Student: The target is a BrnT family toxin from Pseudomonadota: MGPALKFDWDDDKASSNVAKHGIGFEYAVRVFLDADRVDFDVSRSEDGEERRKTVGMIEQRLFAVVYTERPSSIRIISARRCNGKEQRRYGTFQA

The starting binder is a nanobody, numbered sequentially along its chain: QVQLVESGGGLVQAGGSLTLSCVASGRTFLVNAMGWFRQAPGKEREFVAAIRLTDGRTNYADSVKGRFTISRDDAKNTVYLQMNSLKPEETAVYYCAAISNFLQLILGEGLLYWGQGTQVTVSS

Predicted structure:
């Protein structure tokens, strides 16, 4: 077994994400179980840290999860269902 | 973070063989594909070989097919590149790279994790 996996998030951001997208971060972290998920760099200069988006499958549905890696955790920033462009992009990398 | 550490580089005569190793540590569950790129002086980094860690599927650049073999030891979180019949033009720094998606690795698109590189020098 590997090291214990730790995810965290800002609680206000998590509540906002549920209000906006209907998706809890506790559910969204399951995207990391998709071994064929597709990663993108979505960093912005004003963020001050690298941000990544991963597009992956949870229970036969595609989700886009934005996160950053910190020394002690993977910090979840947002989560939502994929749009059509993201679905097409995911399919392109499934050869 | 996932850390990748390459080893096994060095000086070898043309026609010779060398084995590179890449050890992964840290949050290794984040990566499901590992592979090798190389960069010769004055050239762009190019794909060499990749292995999908979930099932062992491999892919090679045409220039190395039949001479190089990528393999893995899951117990050691290590990927190997066996390089046979080495040519002087294969002198380069060899980098280990990793990401979750196998095709993304092969295409070199959005790769998250890289090693520091190991020098391979092939003398005539």
């Amino acid at each position: 077994m590997g090291p214990a996996l730790k995810f965290d998030w800002d609680d206000d951001k998590a509540s906002s994400n549920v209000a906006k997208h209907g998706i809890g971060f506790e559910y969204a972290v399951r995207v990391f179980l998709d071994a064929d998920r597709v990663d993108f760099d979505v960093s912005r200069s004003e963020d001050g840290e690298e941000r990544r988006k991963t597009v992956g499958m949870i229970e036969q549905r595609l989700f886009a999860v934005v996160y950053t890696e910190r020394p002690s955790s993977i910090r979840i920033i947002s989560a939502r269902r994929c749009n059509g462009k993201e679905q097409r992009r995911y399919g392109t990398f499934q050869a | 973070q996932v850390q990748l550490v390459e080893s096994g580089g060095g000086l070898v005569q043309a026609g010779g063989s060398l084995t590179l190793s890449c050890v992964a540590s840290g949050r290794t569950f984040l990566v499901n594909a590992m592979g090798w790129f190389r960069q010769a002086p004055g050239k762009e980094r190019e794909f060499v070989a990749a292995i999908r860690l979930t099932d062992g599927r491999t892919n090679y650049a045409d220039s190395v097919k039949g001479r190089f073999t990528i393999s893995r030891d899951d117990a050691k979180n290590t990927v190997y590149l066996q390089m046979n019949s080495l040519k002087p033009e294969e002198t380069a720094v060899y980098y280990c790279a990793a990401i979750s998606n196998f095709l993304q690795l092969i295409l070199g698109e959005g790769l998250l994790y890289w090693g520091q590189g190991t020098q391979v020098t092939v003398s005539s």

How does it sit?

Tutor: All structures and outcomes here are computed, not measured. In CDR1, R27 forms a salt bridge with target E69, while F29 and L30 rest against target I74. In CDR3, S100, N101 and Q104 hydrogen-bond along the target's A35 to D39 stretch, and L103, Q104, L107 and E109 gather around target F93.

Student: What happens with R27Q, L30F and S100D together?

Tutor: The predicted effect is strongly negative, and no reliable binding mode emerges. The edits remove the charge facing target E69, enlarge a leucine touching target F32 and I74, and put an acid near target D36 and D39. Any could be responsible.

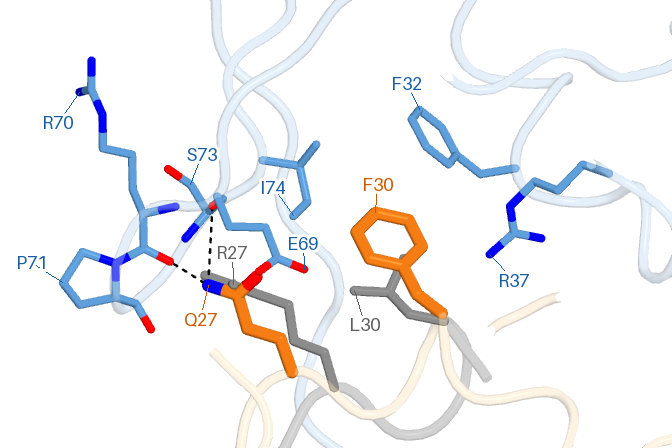
R27Q and L30F near target F32, E69 and I74, with old side chains gray, new ones orange and target residues blue. Dashes in these pictures mark polar contacts in a single prediction; the text follows the consensus of the predictions, so the two can differ.

Student: And Q104N, in CDR3?

Tutor: The modelled interface deteriorates sharply. Asparagine still reaches target F93 and the D39 backbone, but S100 loses its hydrogen bonds and N101 trades the target's F93 backbone for that of R37. The shorter side chain may pull the loop out of position.

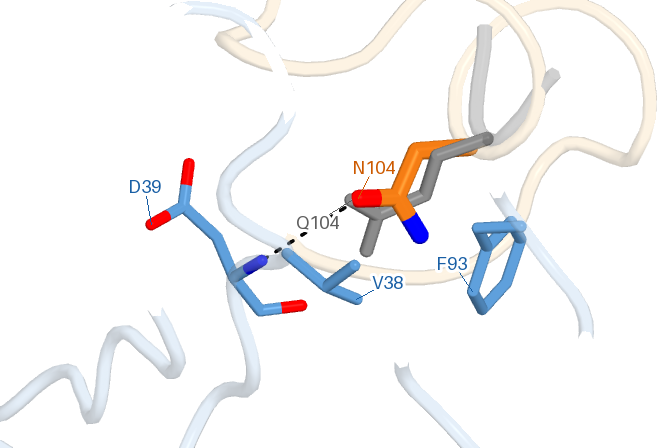
Q104N with target V38, D39 and F93.

Student: How about L30I with L103Y?

Tutor: The pair is predicted to be deleterious. Tyrosine extends from target F93 to Q94 and A95, but isoleucine loses leucine's contact with target F32 and I74. That lost nonpolar packing is a plausible cause, though neither edit is isolated.

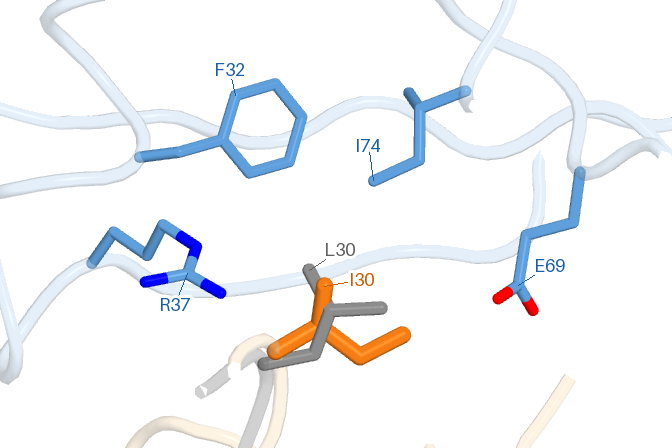
L30I with target F32, R37 and I74.

Student: What does S100H do?

Tutor: Its predicted effect is heavily negative. Histidine hydrogen-bonds to target D39 and the R37 backbone, replacing serine's bonds to R37 and the A35 backbone. Contacts further along CDR3 shift too, suggesting that the ring is too bulky here.

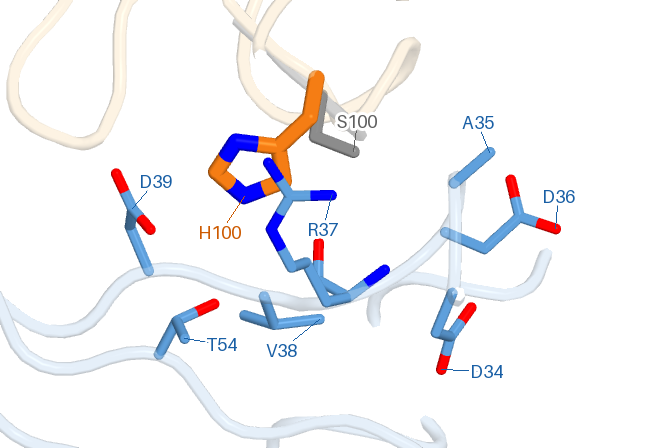
S100H with target A35, R37 and D39.

Student: What about Q104L?

Tutor: The modelled interface deteriorates badly. Leucine lies against target V38, D39 and F93 but cannot hydrogen-bond to the D39 backbone, and S100 switches partners. Taken with Q104N, this suggests the site needs both glutamine's reach and its amide.

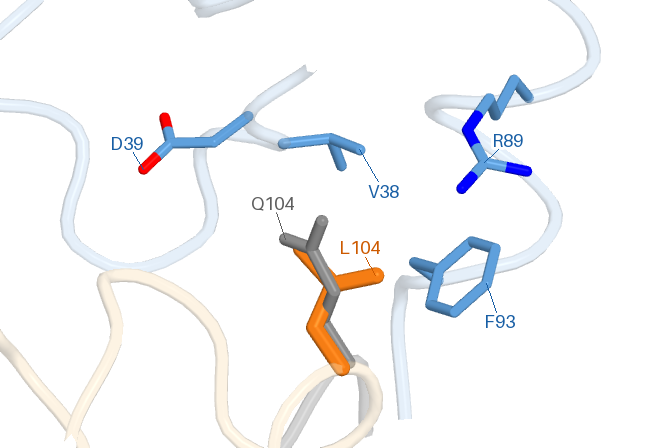
Q104L with target V38, D39 and F93.

Student: Suppose T54S, S100A and L107Q come together?

Tutor: The modelled interface improves, and this variant becomes the running best. In CDR2, position 54 gives up a faint contact with target A35. Alanine stays against target R37 without serine's hydrogen bonds, and Q107 only grazes target F93. Those bonds are evidently dispensable in this combination, but the contacts don't explain the gain.

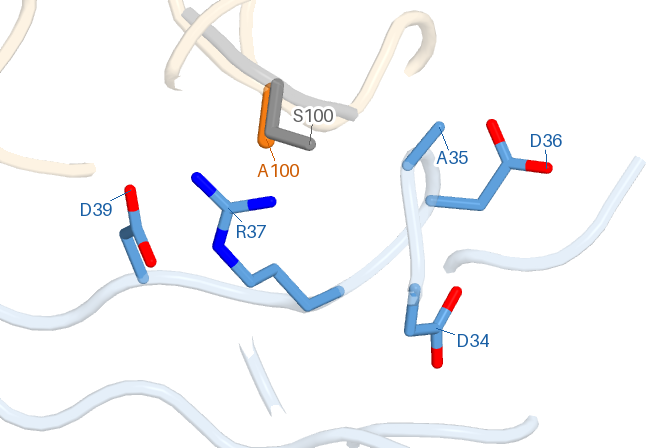
S100A with target A35, R37 and D39.

Student: On that background, L30H and L112I?

Tutor: They are predicted to be severely deleterious, leaving the binder's placement uncertain. L112, in CDR3, only brushed target R52, whereas L30 nestled against target F32 and I74. A polar ring may suit that greasy patch poorly, though the edits are confounded.

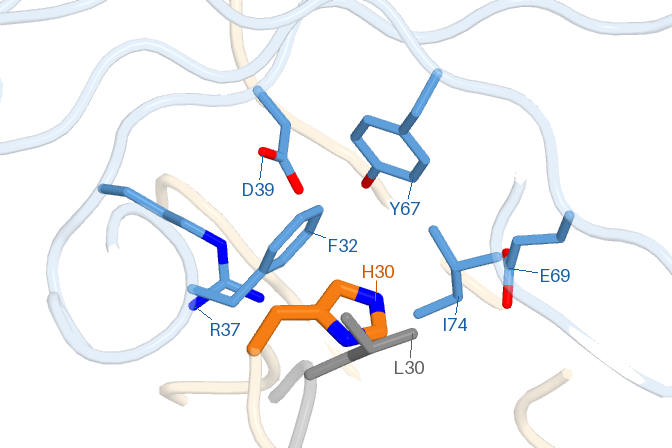
L30H, laid onto the earlier design's pose, with target F32, R37 and I74.

Student: What comes of V31I, L103R and L111D?

Tutor: A large negative predicted effect, with no dependable pose. V31 had no lasting target contact, L103 covered target F93 to A95, and L111 lay against target D41 and R52. Charging both leucines could spoil their packing, and D111 might repel D41.

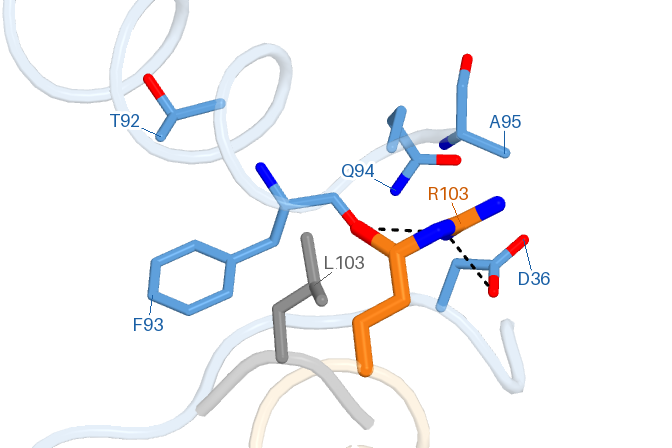
L103R with target F93, Q94 and A95.

Student: And I99A with L111I, both in CDR3?

Tutor: The pair is predicted to be beneficial and joins the running best. Alanine drops a marginal contact with target D39. Isoleucine only skims target R52, giving up leucine's backbone hydrogen bond there and its contact with D41. Meanwhile binder L112 settles against D39, so the loop may seat more comfortably, though neither edit can claim the credit.

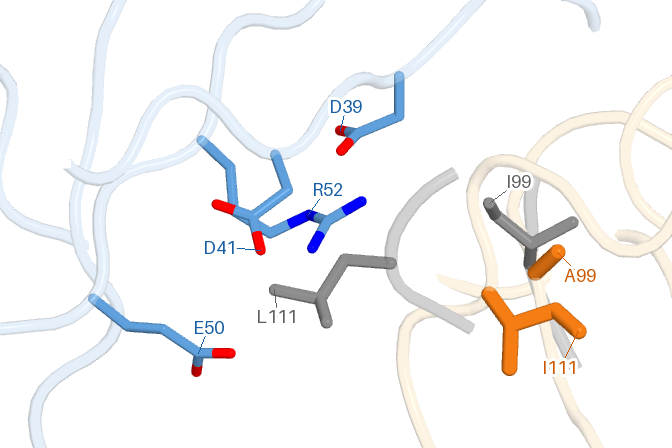
L111I and I99A with target D39, D41 and R52.

Student: How do Q104R, Q107W and E109D fare?

Tutor: The modelled interface deteriorates greatly, and the binder finds no trustworthy position. The edits replace the glutamine bonded to the target's D39 backbone, add bulk near target F93 and shorten the acid paired with target R89. Given the earlier edits at 104, arginine is a reasonable suspect.

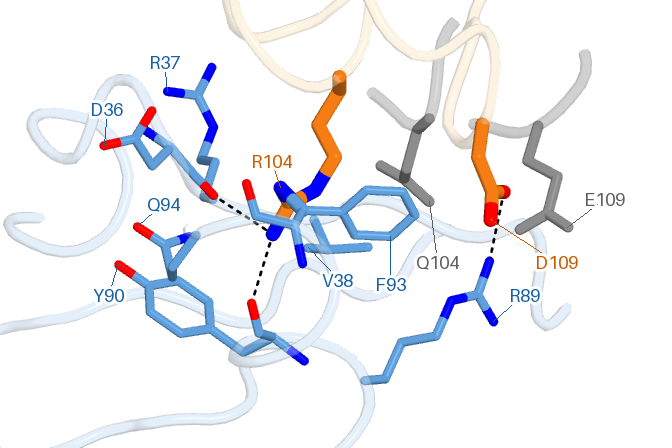
Q104R and E109D with target V38, R89 and F93.

Student: What if Q104R and E109D come with I111W instead?

Tutor: Again the predicted effect is strongly negative, without a settled pose. Q107W is therefore not needed for such a loss. The shared edits may be responsible, but tryptophan could also crowd target R52, which I111 just touched.

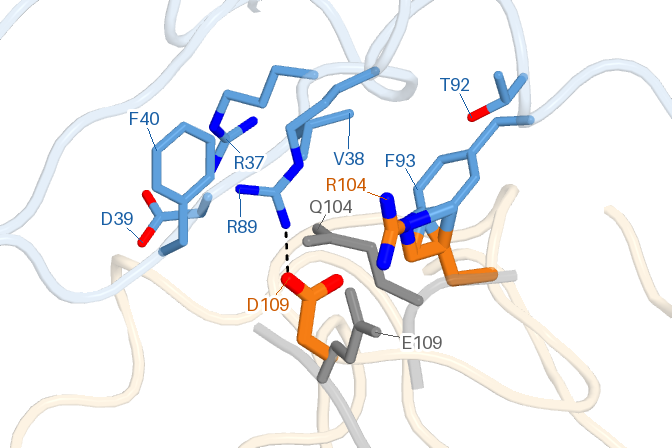
Q104R and E109D with target D39, R89 and F93.

Student: And L112I alone?

Tutor: It is predicted to be neutral and is not kept. Isoleucine meets target D39 and R52 as leucine does, so either shape seems to fit. That points toward L30H in the earlier pairing, although the background has since changed.

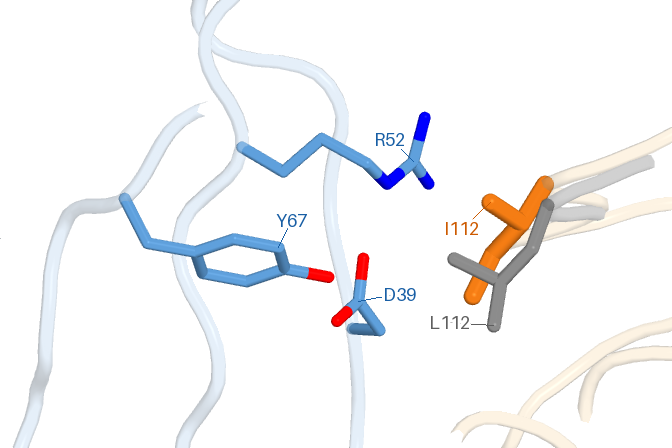
L112I with target D39, R52 and Y67.

Student: Back in CDR1, what does R27Y do?

Tutor: The modelled interface holds about level, and R27 stays. Tyrosine gives up the salt bridge with target E69 and the hydrogen bonds to the R70 and P71 backbone, lying against target L5 instead. Binder F29 also gains target F32, so nonpolar contact may compensate.

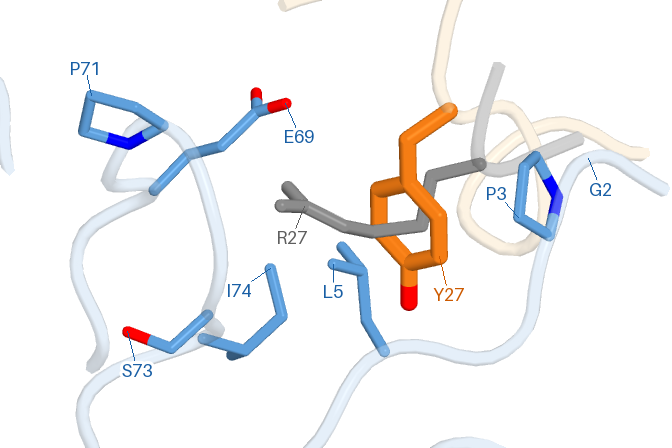
R27Y with target L5, E69 and P71.

Student: What about L30A with L103D?

Tutor: They are predicted to be highly deleterious. Alanine keeps the backbone hydrogen bond to target R37 but loses F32 and I74. Aspartate bonds to the target's A95 backbone, yet puts a charge beside F93. Either could hurt, and binder R27 also loses its bonds to the target's backbone.

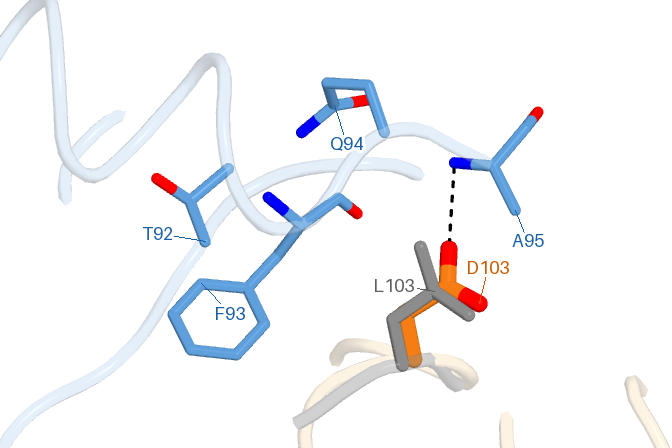
L103D with target F93, Q94 and A95.

Student: How does the variant with N32V, Q107W and I111E do?

Tutor: Its predicted effect is steeply negative, and its placement is unreliable. Valine removes the amide from a CDR1 residue that hydrogen-bonded to the target's A35 backbone. Tryptophan adds bulk near target F93, and glutamate brings charge near target D41 and E50. Their contributions cannot be separated.

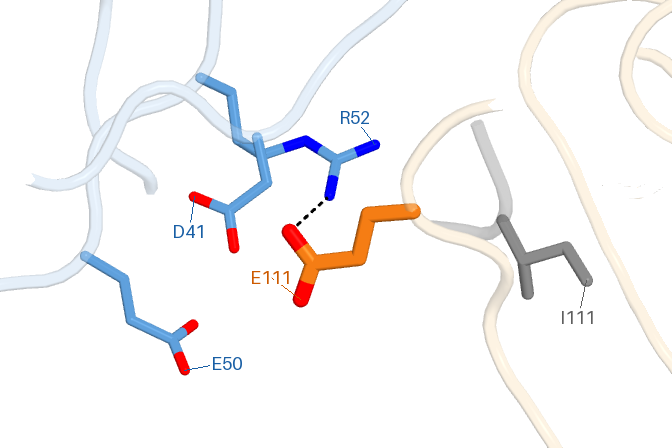
I111E with target D41, E50 and R52.

Student: And R27K, G110F and I111P?

Tutor: The modelled interface deteriorates substantially. Lysine keeps the bonds to the target's R70 and P71 backbone but loses E69. Phenylalanine hardly engages the target, while proline presses against target D39, F40 and R52, and binder E109 loses its salt bridge to R89. Since R27Y gives up E69 at little cost, I suspect that replacing a flexible glycine and adding a rigid proline distorts CDR3.

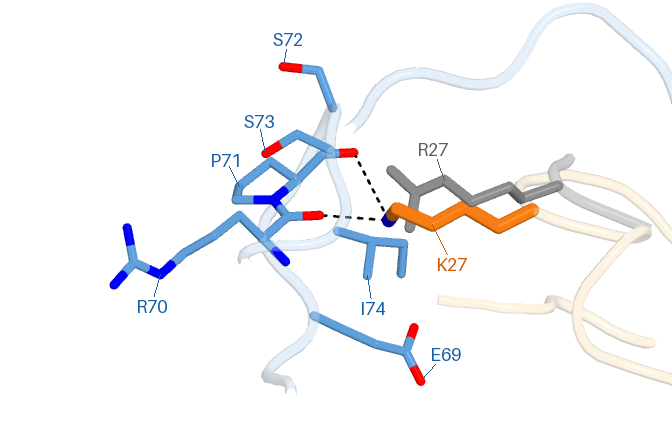
R27K with target E69, R70 and P71.

Student: What is the result of N101E?

Tutor: It is predicted to be very deleterious, with no credible pose. Asparagine hydrogen-bonded to the target's backbone at D36 and F93, linking separate segments. Glutamate is longer, charged and unable to donate hydrogen bonds from its side chain, which probably breaks that link.

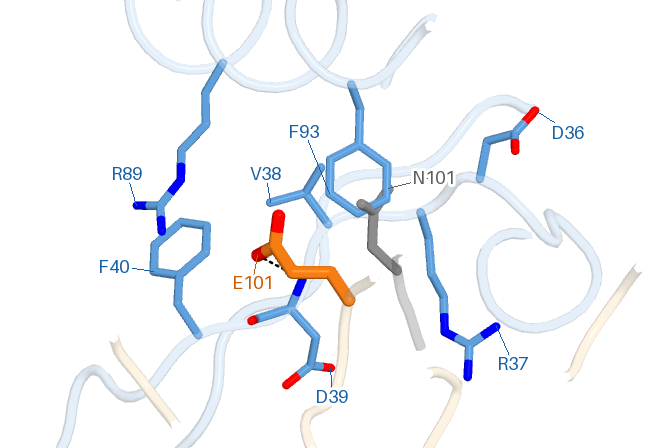
N101E with target D36, R37 and F93.

Student: In CDR2, what about R57G?

Tutor: The predicted effect is positive, and the edit enters the running best. Arginine only brushed target A95, and glycine makes no lasting contact. Binder N101 gains a hydrogen bond to the target's R37 backbone, but losing variants show that too, so the contacts leave the gain largely unexplained.

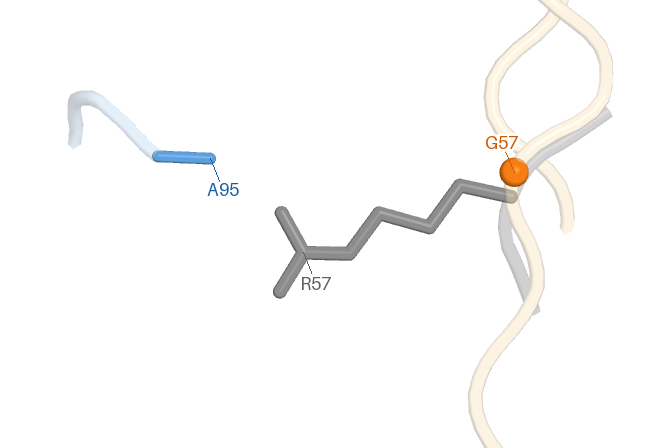
R57G with target A95.

Student: And L103T?

Tutor: It is predicted to be neutral, so leucine remains. Threonine loses target Q94 and A95 but still touches F93 and hydrogen-bonds to its backbone, while binder Q107 closes in on F93. The trade appears even.

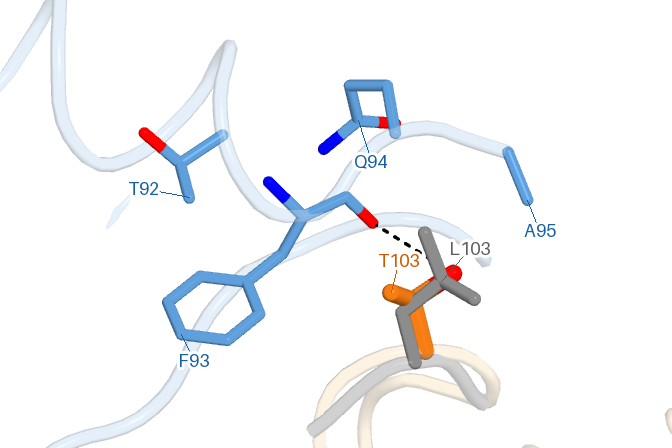
L103T with target F93, Q94 and A95.

Student: Which design comes out best overall?

Tutor: The one carrying T54S, R57G, I99A, S100A, L107Q and L111I. Its modelled interface is confident and greatly improved over the start. Its sequence is: QVQLVESGGGLVQAGGSLTLSCVASGRTFLVNAMGWFRQAPGKEREFVAAIRLSDGGTNYADSVKGRFTISRDDAKNTVYLQMNSLKPEETAVYYCAAAANFLQLIQGEGILYWGQGTQVTVSS

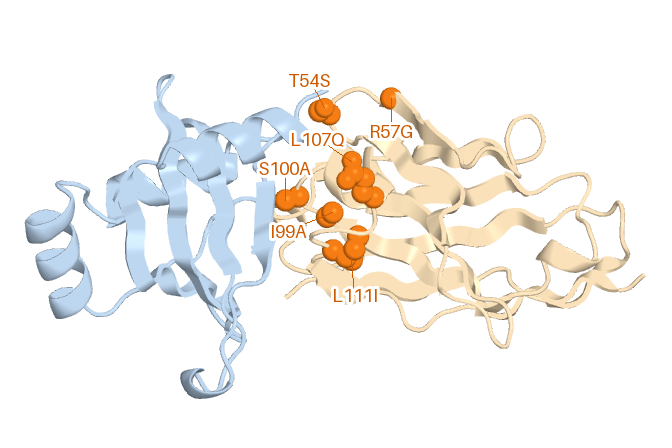
The final complex, with the target pale blue, the binder pale orange and side chains that differ from the start as orange spheres.

Student: So what does this target want from a binder?

Tutor: The predictions most clearly favor asparagine at binder position 101 and glutamine at 104, whose amides suit the target's exposed backbone from D36 to D39 and at F93. They favor keeping F29 and L30 against the nonpolar patch of target L5, F7, F32 and I74, although the evidence for L30 comes from combined edits. Binder Q1, R27 and Y113 surround target E69, but tyrosine serves about as well at 27. Leucine or threonine suits 103 beside target F93, and leucine or isoleucine suits 112 beside D39 and R52.

Small residues are favored at 57 and, in combination with other edits, at 99 and 100. The predictions argue against histidine at 100, glutamate at 101 and replacing Q104. Less certainly, they disfavor charge at 103 or 111 and bulky or rigid residues at 107, 110 and 111. Extra contacts alone are a poor guide, since every improving variant here trims side chains or loosens peripheral contacts while keeping the central amides.